# Redesigning an antibody Fv against ribosome-associated translation inhibitor RaiA

The target was RaiA from a Bacteroidota bacterium: MVKLNVKNLKEIDEAPAREKLTEWAEKEQQFLERLFKNYGKELTFEIIINKSSATYTVSASLNMRSKTLLMAEEDRDVLTAAHKLFDLFRQEAKKQKELERKDYLYKRKR

The starting Fv, numbered sequentially along each chain, was: VH: QVQLQQPGAELVKPGASVKLSCKASGYTFTDYSIHWVKQRPGRGLEWIGRIRPDNGNTAYNEKFKSKATLTVDKPSSTAYMALSSLTSADSAVYYCARIKRYYYRGFDYWGQGTTLTVSS VL: QAVVTQESALTTSPGETVTLTCRSSTGAIELGNFANWVQEKPDHLFTGLIGGVDNRFPGVPARFSGSLIGDKAALTITGGQTEDEAIYFCALLYNTARVFGGGTKLTVL

Predicted complex (target, then binder):
């Protein structure tokens, strides 16, 4: 089970952008649910929006067993930041899950 | 063999400006933001700002917005911090440090610092 | 104007476990604060230990670990060594700005 938590959504000035970000976040949550099926730990996928001056920072985290996967991207357009971030976060989540699997198998052989 | 090379010392007079350098080597310069940190005795560490070499974007501590200007020269893998209108309060050790873009966002390597002395 | 608070000093002995804490004036420290820990040794030798709450940087001894405990970020040294005598800073991200704690002087006797 992967729980989605989006914080500071109100930092996004325009409602259509807030709605689109929420939609993309839910799609990423569904991808992570499939990726971590039978993982045996409840995961929290957290997204945090920050704005300073004309720049948005979008942060994402996932509390995996071996470490907390934690990434961020910045852009003047919040959706551009989120798109770049989610694309890389998805790739990194796959990579870290495979590293955990290999580490588990290595320890069993020992 | 990651290195952030800084000059050891700078001596300047009040009212002048100085440009401090931080030369990076041993890694892909554009993969890390460069951060600048001020240390005065008994005052701990103050974050000044950072610059992303990949796009030139900066962020500053509001306290330093009118004092510091951050730039990079990508071909030489060198970051710069210009400090203007120097006073004795600017006397400190100034560090550059790096944070990996996207991942984990913590300072992993630091320069040895430049001791700036502002004296008449 | 966030303030980050750390113990000013702690004392431990070789082989003992010690935990340093980091507190935010704005409330509970969350993952989005990207808590990180830095070690300062004489003379102004700074080394990164942990980023992203619990991610140990390459080359950092396994006795160092990071976590969130209650409202705080924590650095735990399991089986402390004499060479761990140093000043330890935490740093937190608030929006685009970072704030350092005042540092904890760890003495190992």

All structures and binding effects were computed from a model of the interface, and none was measured.

## CDR-H3 and CDR-L1

Round 1 changed heavy-chain Arg101 to Tyr in CDR-H3. The starting Fv had no reliable placement on RaiA, so the arginine had no identifiable partners. With this substitution applied, predicted binding was reduced. The variant could not be placed either, leaving the cost of trading a charge for a ring unexplained.

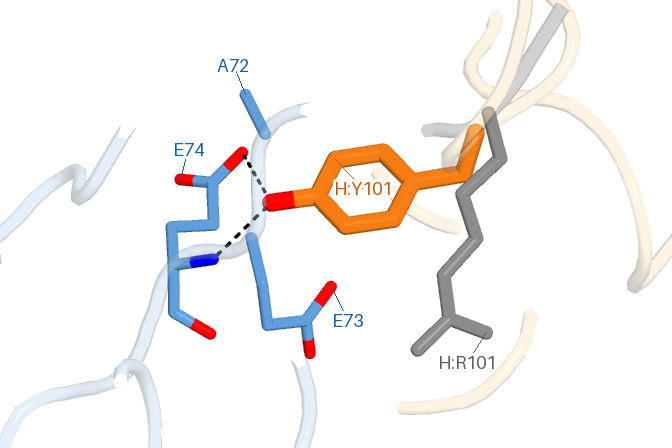
Heavy-chain Arg101 to Tyr beside target Ala72, Glu73 and Glu74, with the old side chain gray, the new one orange and target residues blue. These views use one predicted model apiece and draw its polar contacts as dashes; the description keeps to bonds found in a majority of the models.

Round 2 changed light-chain Leu31 to Arg in CDR-L1, again without known contacts. The model judged this unfavorable for binding. The pose remained uncertain, and the starting sequence stayed the parent.

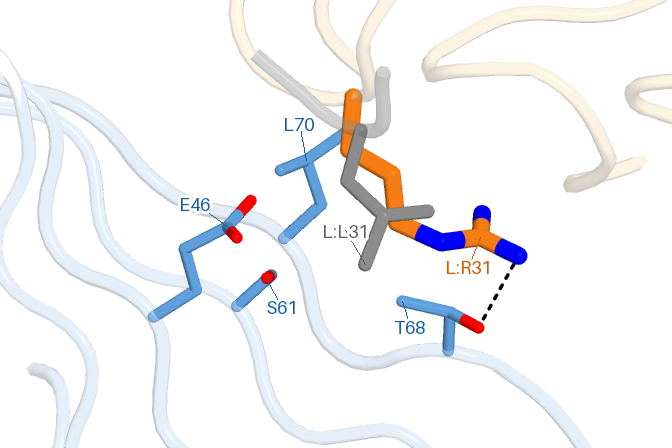
Light-chain Leu31 to Arg, with target Glu46, Ser61, Thr68 and Leu70.

Round 3 changed heavy-chain Tyr104 to Val, replacing a CDR-H3 aromatic whose partners were undefined. What this produced was weaker predicted binding. Valine lacks both the ring and the hydroxyl, but without a dependable pose I could not say which mattered.

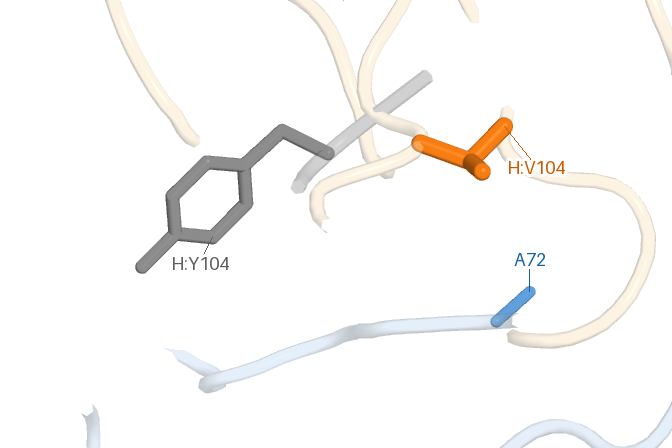
Heavy-chain Tyr104 to Val near target Ala72, with the old binder laid onto the new pose.

Round 4 changed light-chain Leu31 to Met, still with no contacts to go on. In sum, it was a predicted setback. No clear pose emerged. Since methionine and arginine both fell short, the position may have preferred leucine's compact, branched shape.

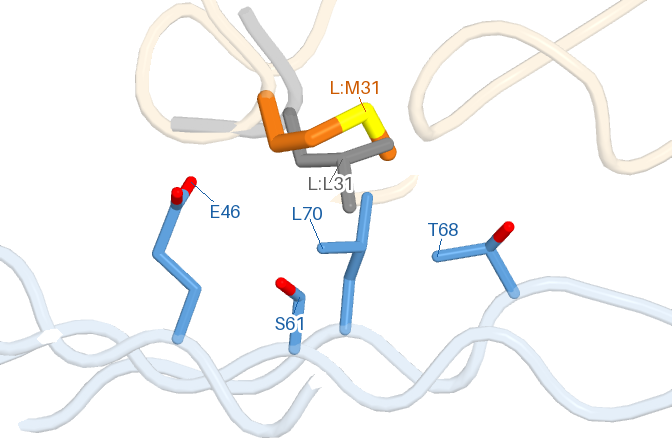
Light-chain Leu31 to Met, with target Glu46, Ser61, Thr68 and Leu70.

## CDR-H2, CDR-L1 and target residues 70 to 74

Round 5 changed heavy-chain Arg50 to Lys in CDR-H2, where the arginine had no assignable partner. The variant behaved in the model as an improved binder and became the parent sequence. The complex now had a credible pose, with Lys50 forming a salt bridge to target Glu74. Both residues are positive, so the advantage probably lay in how the smaller lysine tip fitted against the carboxylate.

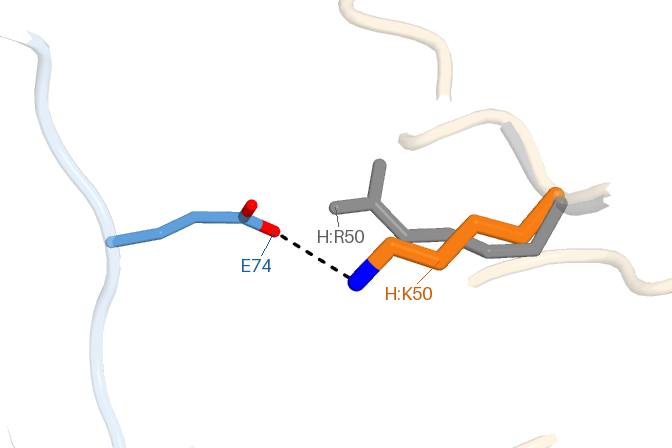
Heavy-chain Arg50 to Lys, with target Glu74.

Round 6 changed light-chain Phe34 to Tyr. This CDR-L1 ring had rested on target Ser59, Leu70, Met71 and Ala72. With the hydroxyl added, binding was expected to weaken. The pose became unreliable, perhaps because this largely nonpolar patch of sheet offered the hydroxyl neither room nor a suitable partner.

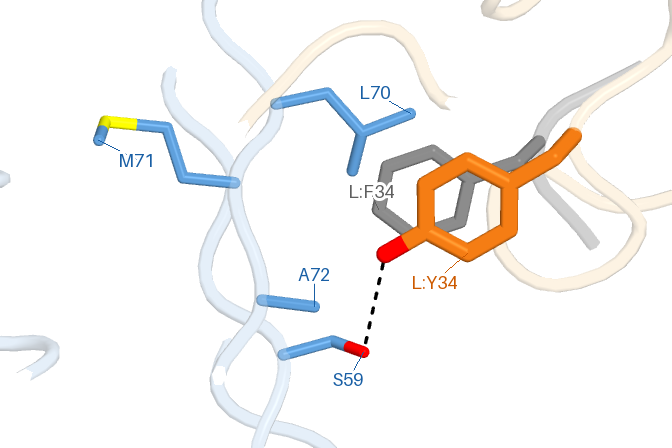
Light-chain Phe34 to Tyr, with target Ser59, Leu70, Met71 and Ala72.

Round 7 changed heavy-chain Arg52 to Asn, at a CDR-H2 position that had made salt bridges to target Glu73 and Glu74. The prediction was strongly unfavorable. The Fv no longer docked convincingly. Asparagine is short and neutral, and presumably could not replace a long cation serving two neighboring acids.

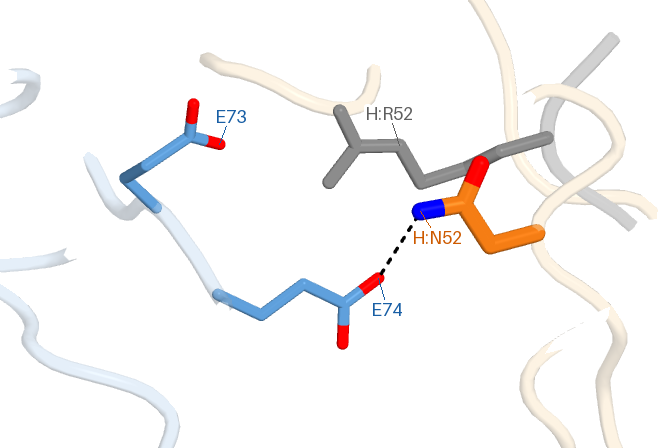
Heavy-chain Arg52 to Asn, with target Glu73 and Glu74.

## CDR-H3, CDR-L2 and CDR-L3

Round 8 combined three substitutions: heavy-chain Arg105 to Pro, light-chain Val53 to Leu and light-chain Leu93 to Trp. Arg105, in CDR-H3, had sat close to the like-charged target Lys67, while Val53 in CDR-L2 and Leu93 in CDR-L3 had made no consistent contact. Together they produced much tighter predicted binding, and all three entered the parent sequence.

The new side chains only grazed the target: Pro105 at Leu70 and Ala72, Leu53 at Leu70, and Trp93 at Ala72 and Glu74. Elsewhere, heavy-chain Arg52 gained a hydrogen bond to the backbone of target Glu74, and heavy-chain Tyr102 settled against Lys84 and Leu85 on the target helix. Relief of charge repulsion, a stiffer CDR-H3 and better filling of the interface were all plausible, but no substitution was tested alone, so none could take the credit.

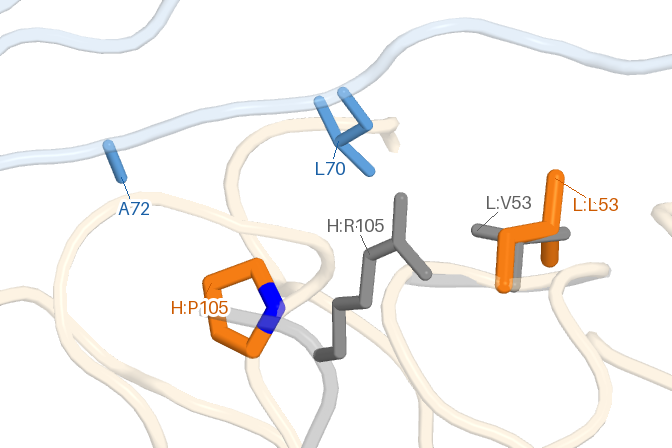
Heavy-chain Arg105 to Pro and light-chain Val53 to Leu near target Leu70 and Ala72, with the old binder laid onto the new pose.

Round 9 changed light-chain Ala97 to Leu, at a CDR-L3 position with no persistent target contact. The computed result was a large setback. Leucine did not engage RaiA either. Light-chain Leu31 exchanged target Leu70 for Ser61, light-chain Asp54 met target Lys67, and heavy-chain Tyr102 came off target Lys84 and Leu85. I suspect the extra bulk acted within the Fv, shifting how its loops met the target.

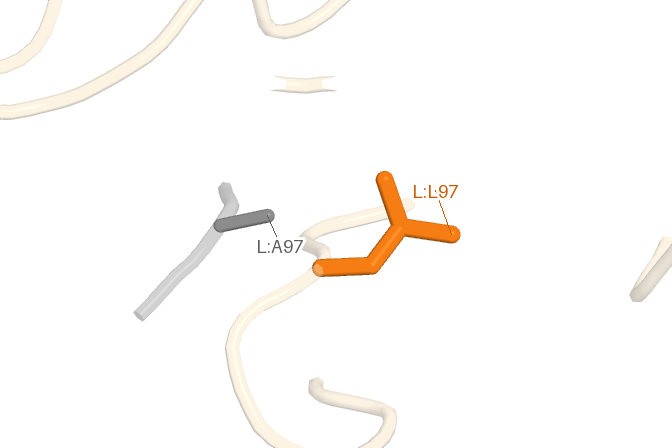
Light-chain Ala97 to Leu, with no target residue close enough to draw.

Round 10 changed light-chain Thr96 to Gly, removing a CDR-L3 side chain that had leaned on target Thr55. The variant was modelled as a poorer binder. Glycine made no lasting contact. Light-chain Trp93 picked up target Asn50 and Thr57, and heavy-chain Arg52 gained a salt bridge to target Glu74. However, heavy-chain Tyr102 lost its packing on target Lys84 and Leu85, as did Tyr104 on target Glu92. A looser CDR-L3 may have let the Fv tilt away from the helix.

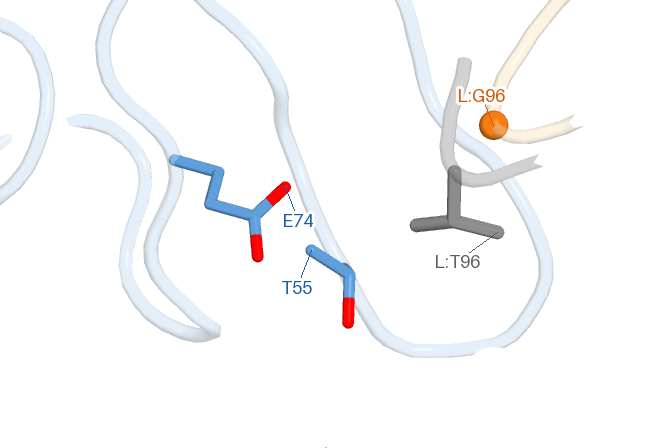
Light-chain Thr96 to Gly, with target Thr55 and Glu74.

## Loops facing the target sheet

Round 11 changed light-chain Gly52 to Ile in CDR-L2, where the glycine had just brushed target Leu70. With isoleucine in place, predicted binding fell sharply. No trustworthy pose remained. The light contact probably reflected a close backbone approach with no space for a branched side chain.

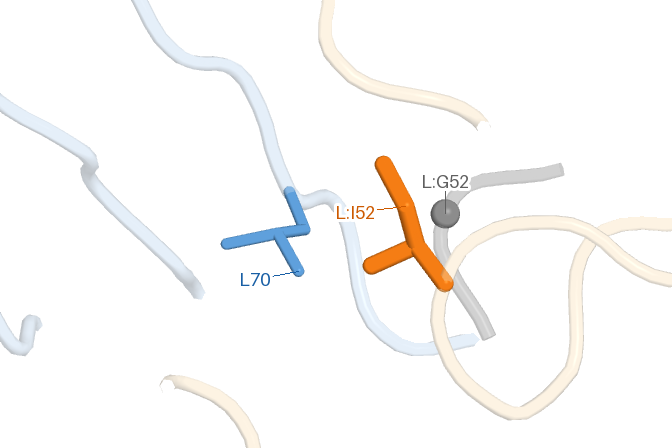
Light-chain Gly52 to Ile, with target Leu70.

Round 12 changed heavy-chain Arg52 to Tyr. In this parent, the arginine formed a salt bridge with target Glu73 and a hydrogen bond to the backbone of Glu74. The model found the substitution highly unfavorable, and could no longer place the Fv with confidence. A large neutral residue had now fared as badly as the small one in round 7, suggesting that positive charge mattered here.

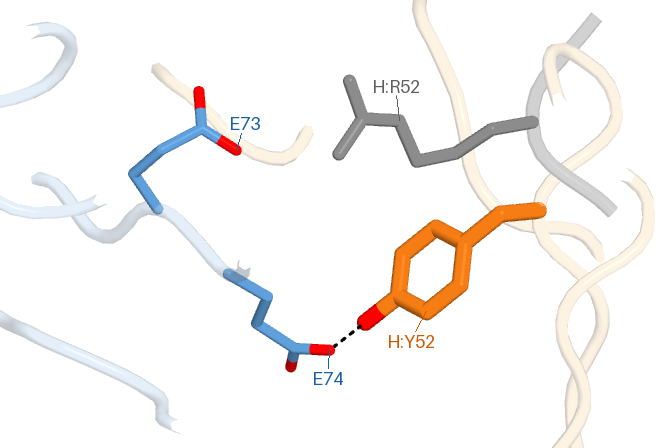
Heavy-chain Arg52 to Tyr, with target Glu73 and Glu74.

Round 13 changed light-chain Gly32 to Ile in CDR-L1, at a point of glancing contact with target Ile48 and Ser59. This produced far weaker predicted binding, and the docking became uncertain. Isoleucine may have crowded the sheet or disallowed a backbone conformation open to glycine.

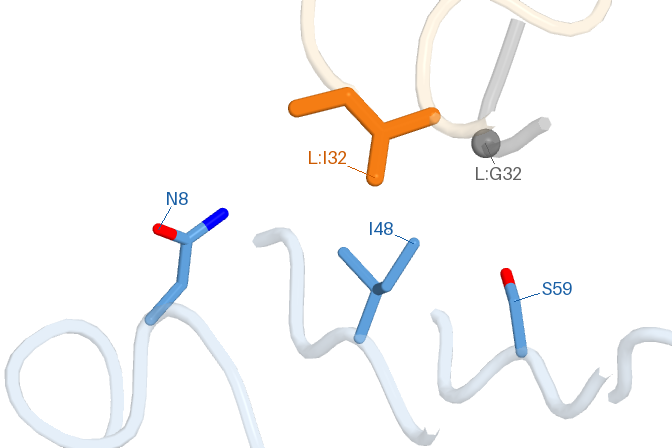
Light-chain Gly32 to Ile, with target Asn8, Ile48 and Ser59.

## CDR-H3 and CDR-L3

Round 14 changed heavy-chain Tyr104 to His. The tyrosine had lain against target Lys67, Leu69 and Glu92, hydrogen bonding to Glu92 and pairing backbone to backbone with Leu70. The predicted outcome was a major setback, and the defined pose disappeared. Histidine, like the earlier valine, probably lacked the reach and broad surface needed to span strand and helix.

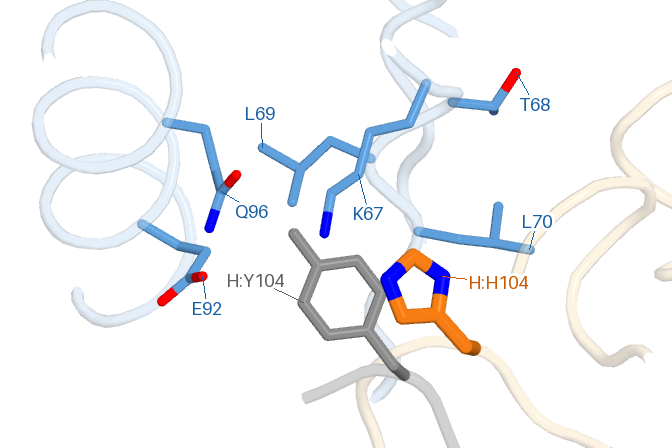
Heavy-chain Tyr104 to His, with target Lys67, Leu69, Leu70 and Glu92 among the residues drawn.

Round 15 changed light-chain Arg98 to His, at a CDR-L3 position that had no stable contact with RaiA. The variant behaved as a better binder in the prediction and became the parent sequence. Histidine also stayed clear of the target. Light-chain Asp54 gained packing on target Lys67, and light-chain Trp93 on target Asn50 and Thr57. Meanwhile light-chain Leu31, Asn95 and Thr96 left target Leu70, Ser52 and Thr55, respectively. The effect was presumably indirect, and these contacts did not explain it, since the same gains had appeared in rounds 9 and 10.

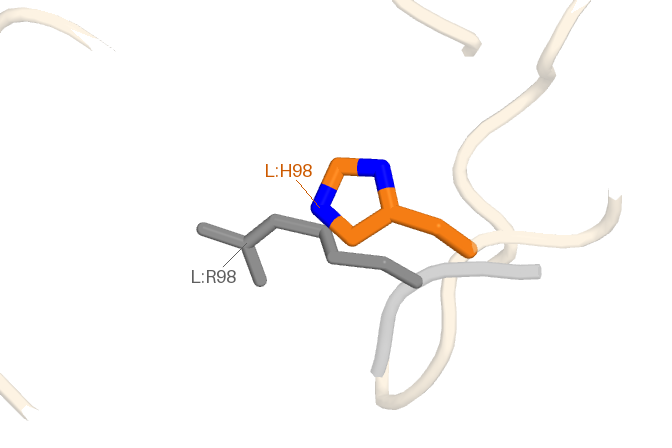
Light-chain Arg98 to His, with no target residue close enough to draw.

## What RaiA wants from a binder

The best design carried heavy-chain Lys50 and Pro105 with light-chain Leu53, Trp93 and His98. It had a confident modelled interface and far better predicted binding than the start.

Its sequence was: VH: QVQLQQPGAELVKPGASVKLSCKASGYTFTDYSIHWVKQRPGRGLEWIGKIRPDNGNTAYNEKFKSKATLTVDKPSSTAYMALSSLTSADSAVYYCARIKRYYYPGFDYWGQGTTLTVSS VL: QAVVTQESALTTSPGETVTLTCRSSTGAIELGNFANWVQEKPDHLFTGLIGGLDNRFPGVPARFSGSLIGDKAALTITGGQTEDEAIYFCALWYNTAHVFGGGTKLTVL

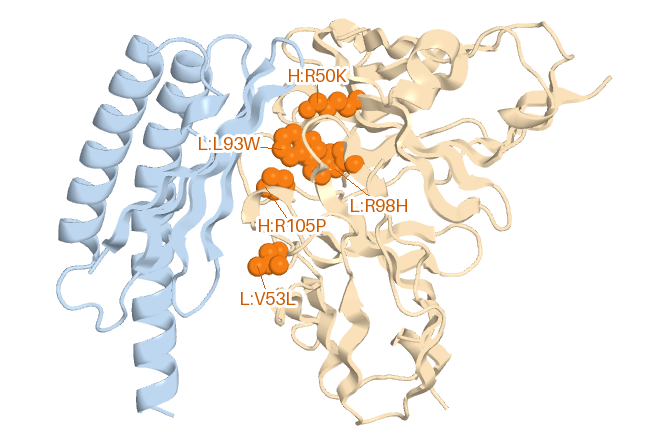
The whole final complex, with the target pale blue, the binder pale orange and side chains that differ from the start as orange spheres.

The predictions favored positive side chains facing target Glu73 and Glu74, supplied by heavy-chain Lys50, Arg52 and Arg101. They also favored CDR-H3 tyrosines linking that strand to the helix. Heavy-chain Tyr102 and Tyr104 paired through their backbones with target Ala72 and Leu70. Tyr102 covered target Lys84, Leu85 and Leu88, while Tyr103 and Tyr104 met target Glu92.

On the light chain, the preferred design laid Phe34 over target Ser59, Leu70 and Ala72, and Trp93 over target Asn50 and Thr57. Polar contacts lined the rim, with light-chain Glu30 pairing with target Lys7, and light-chain Asp54 and Asn55 hydrogen bonding to target Thr68 and Lys67, respectively.

The predictions argued against neutral residues at heavy-chain 52, smaller ones at heavy-chain 104, a hydroxyl on light-chain Phe34 and glycine at light-chain 96. They also strongly disfavored added bulk at light-chain Gly32, Gly52 and Ala97, even though those small residues made little or no contact with the target.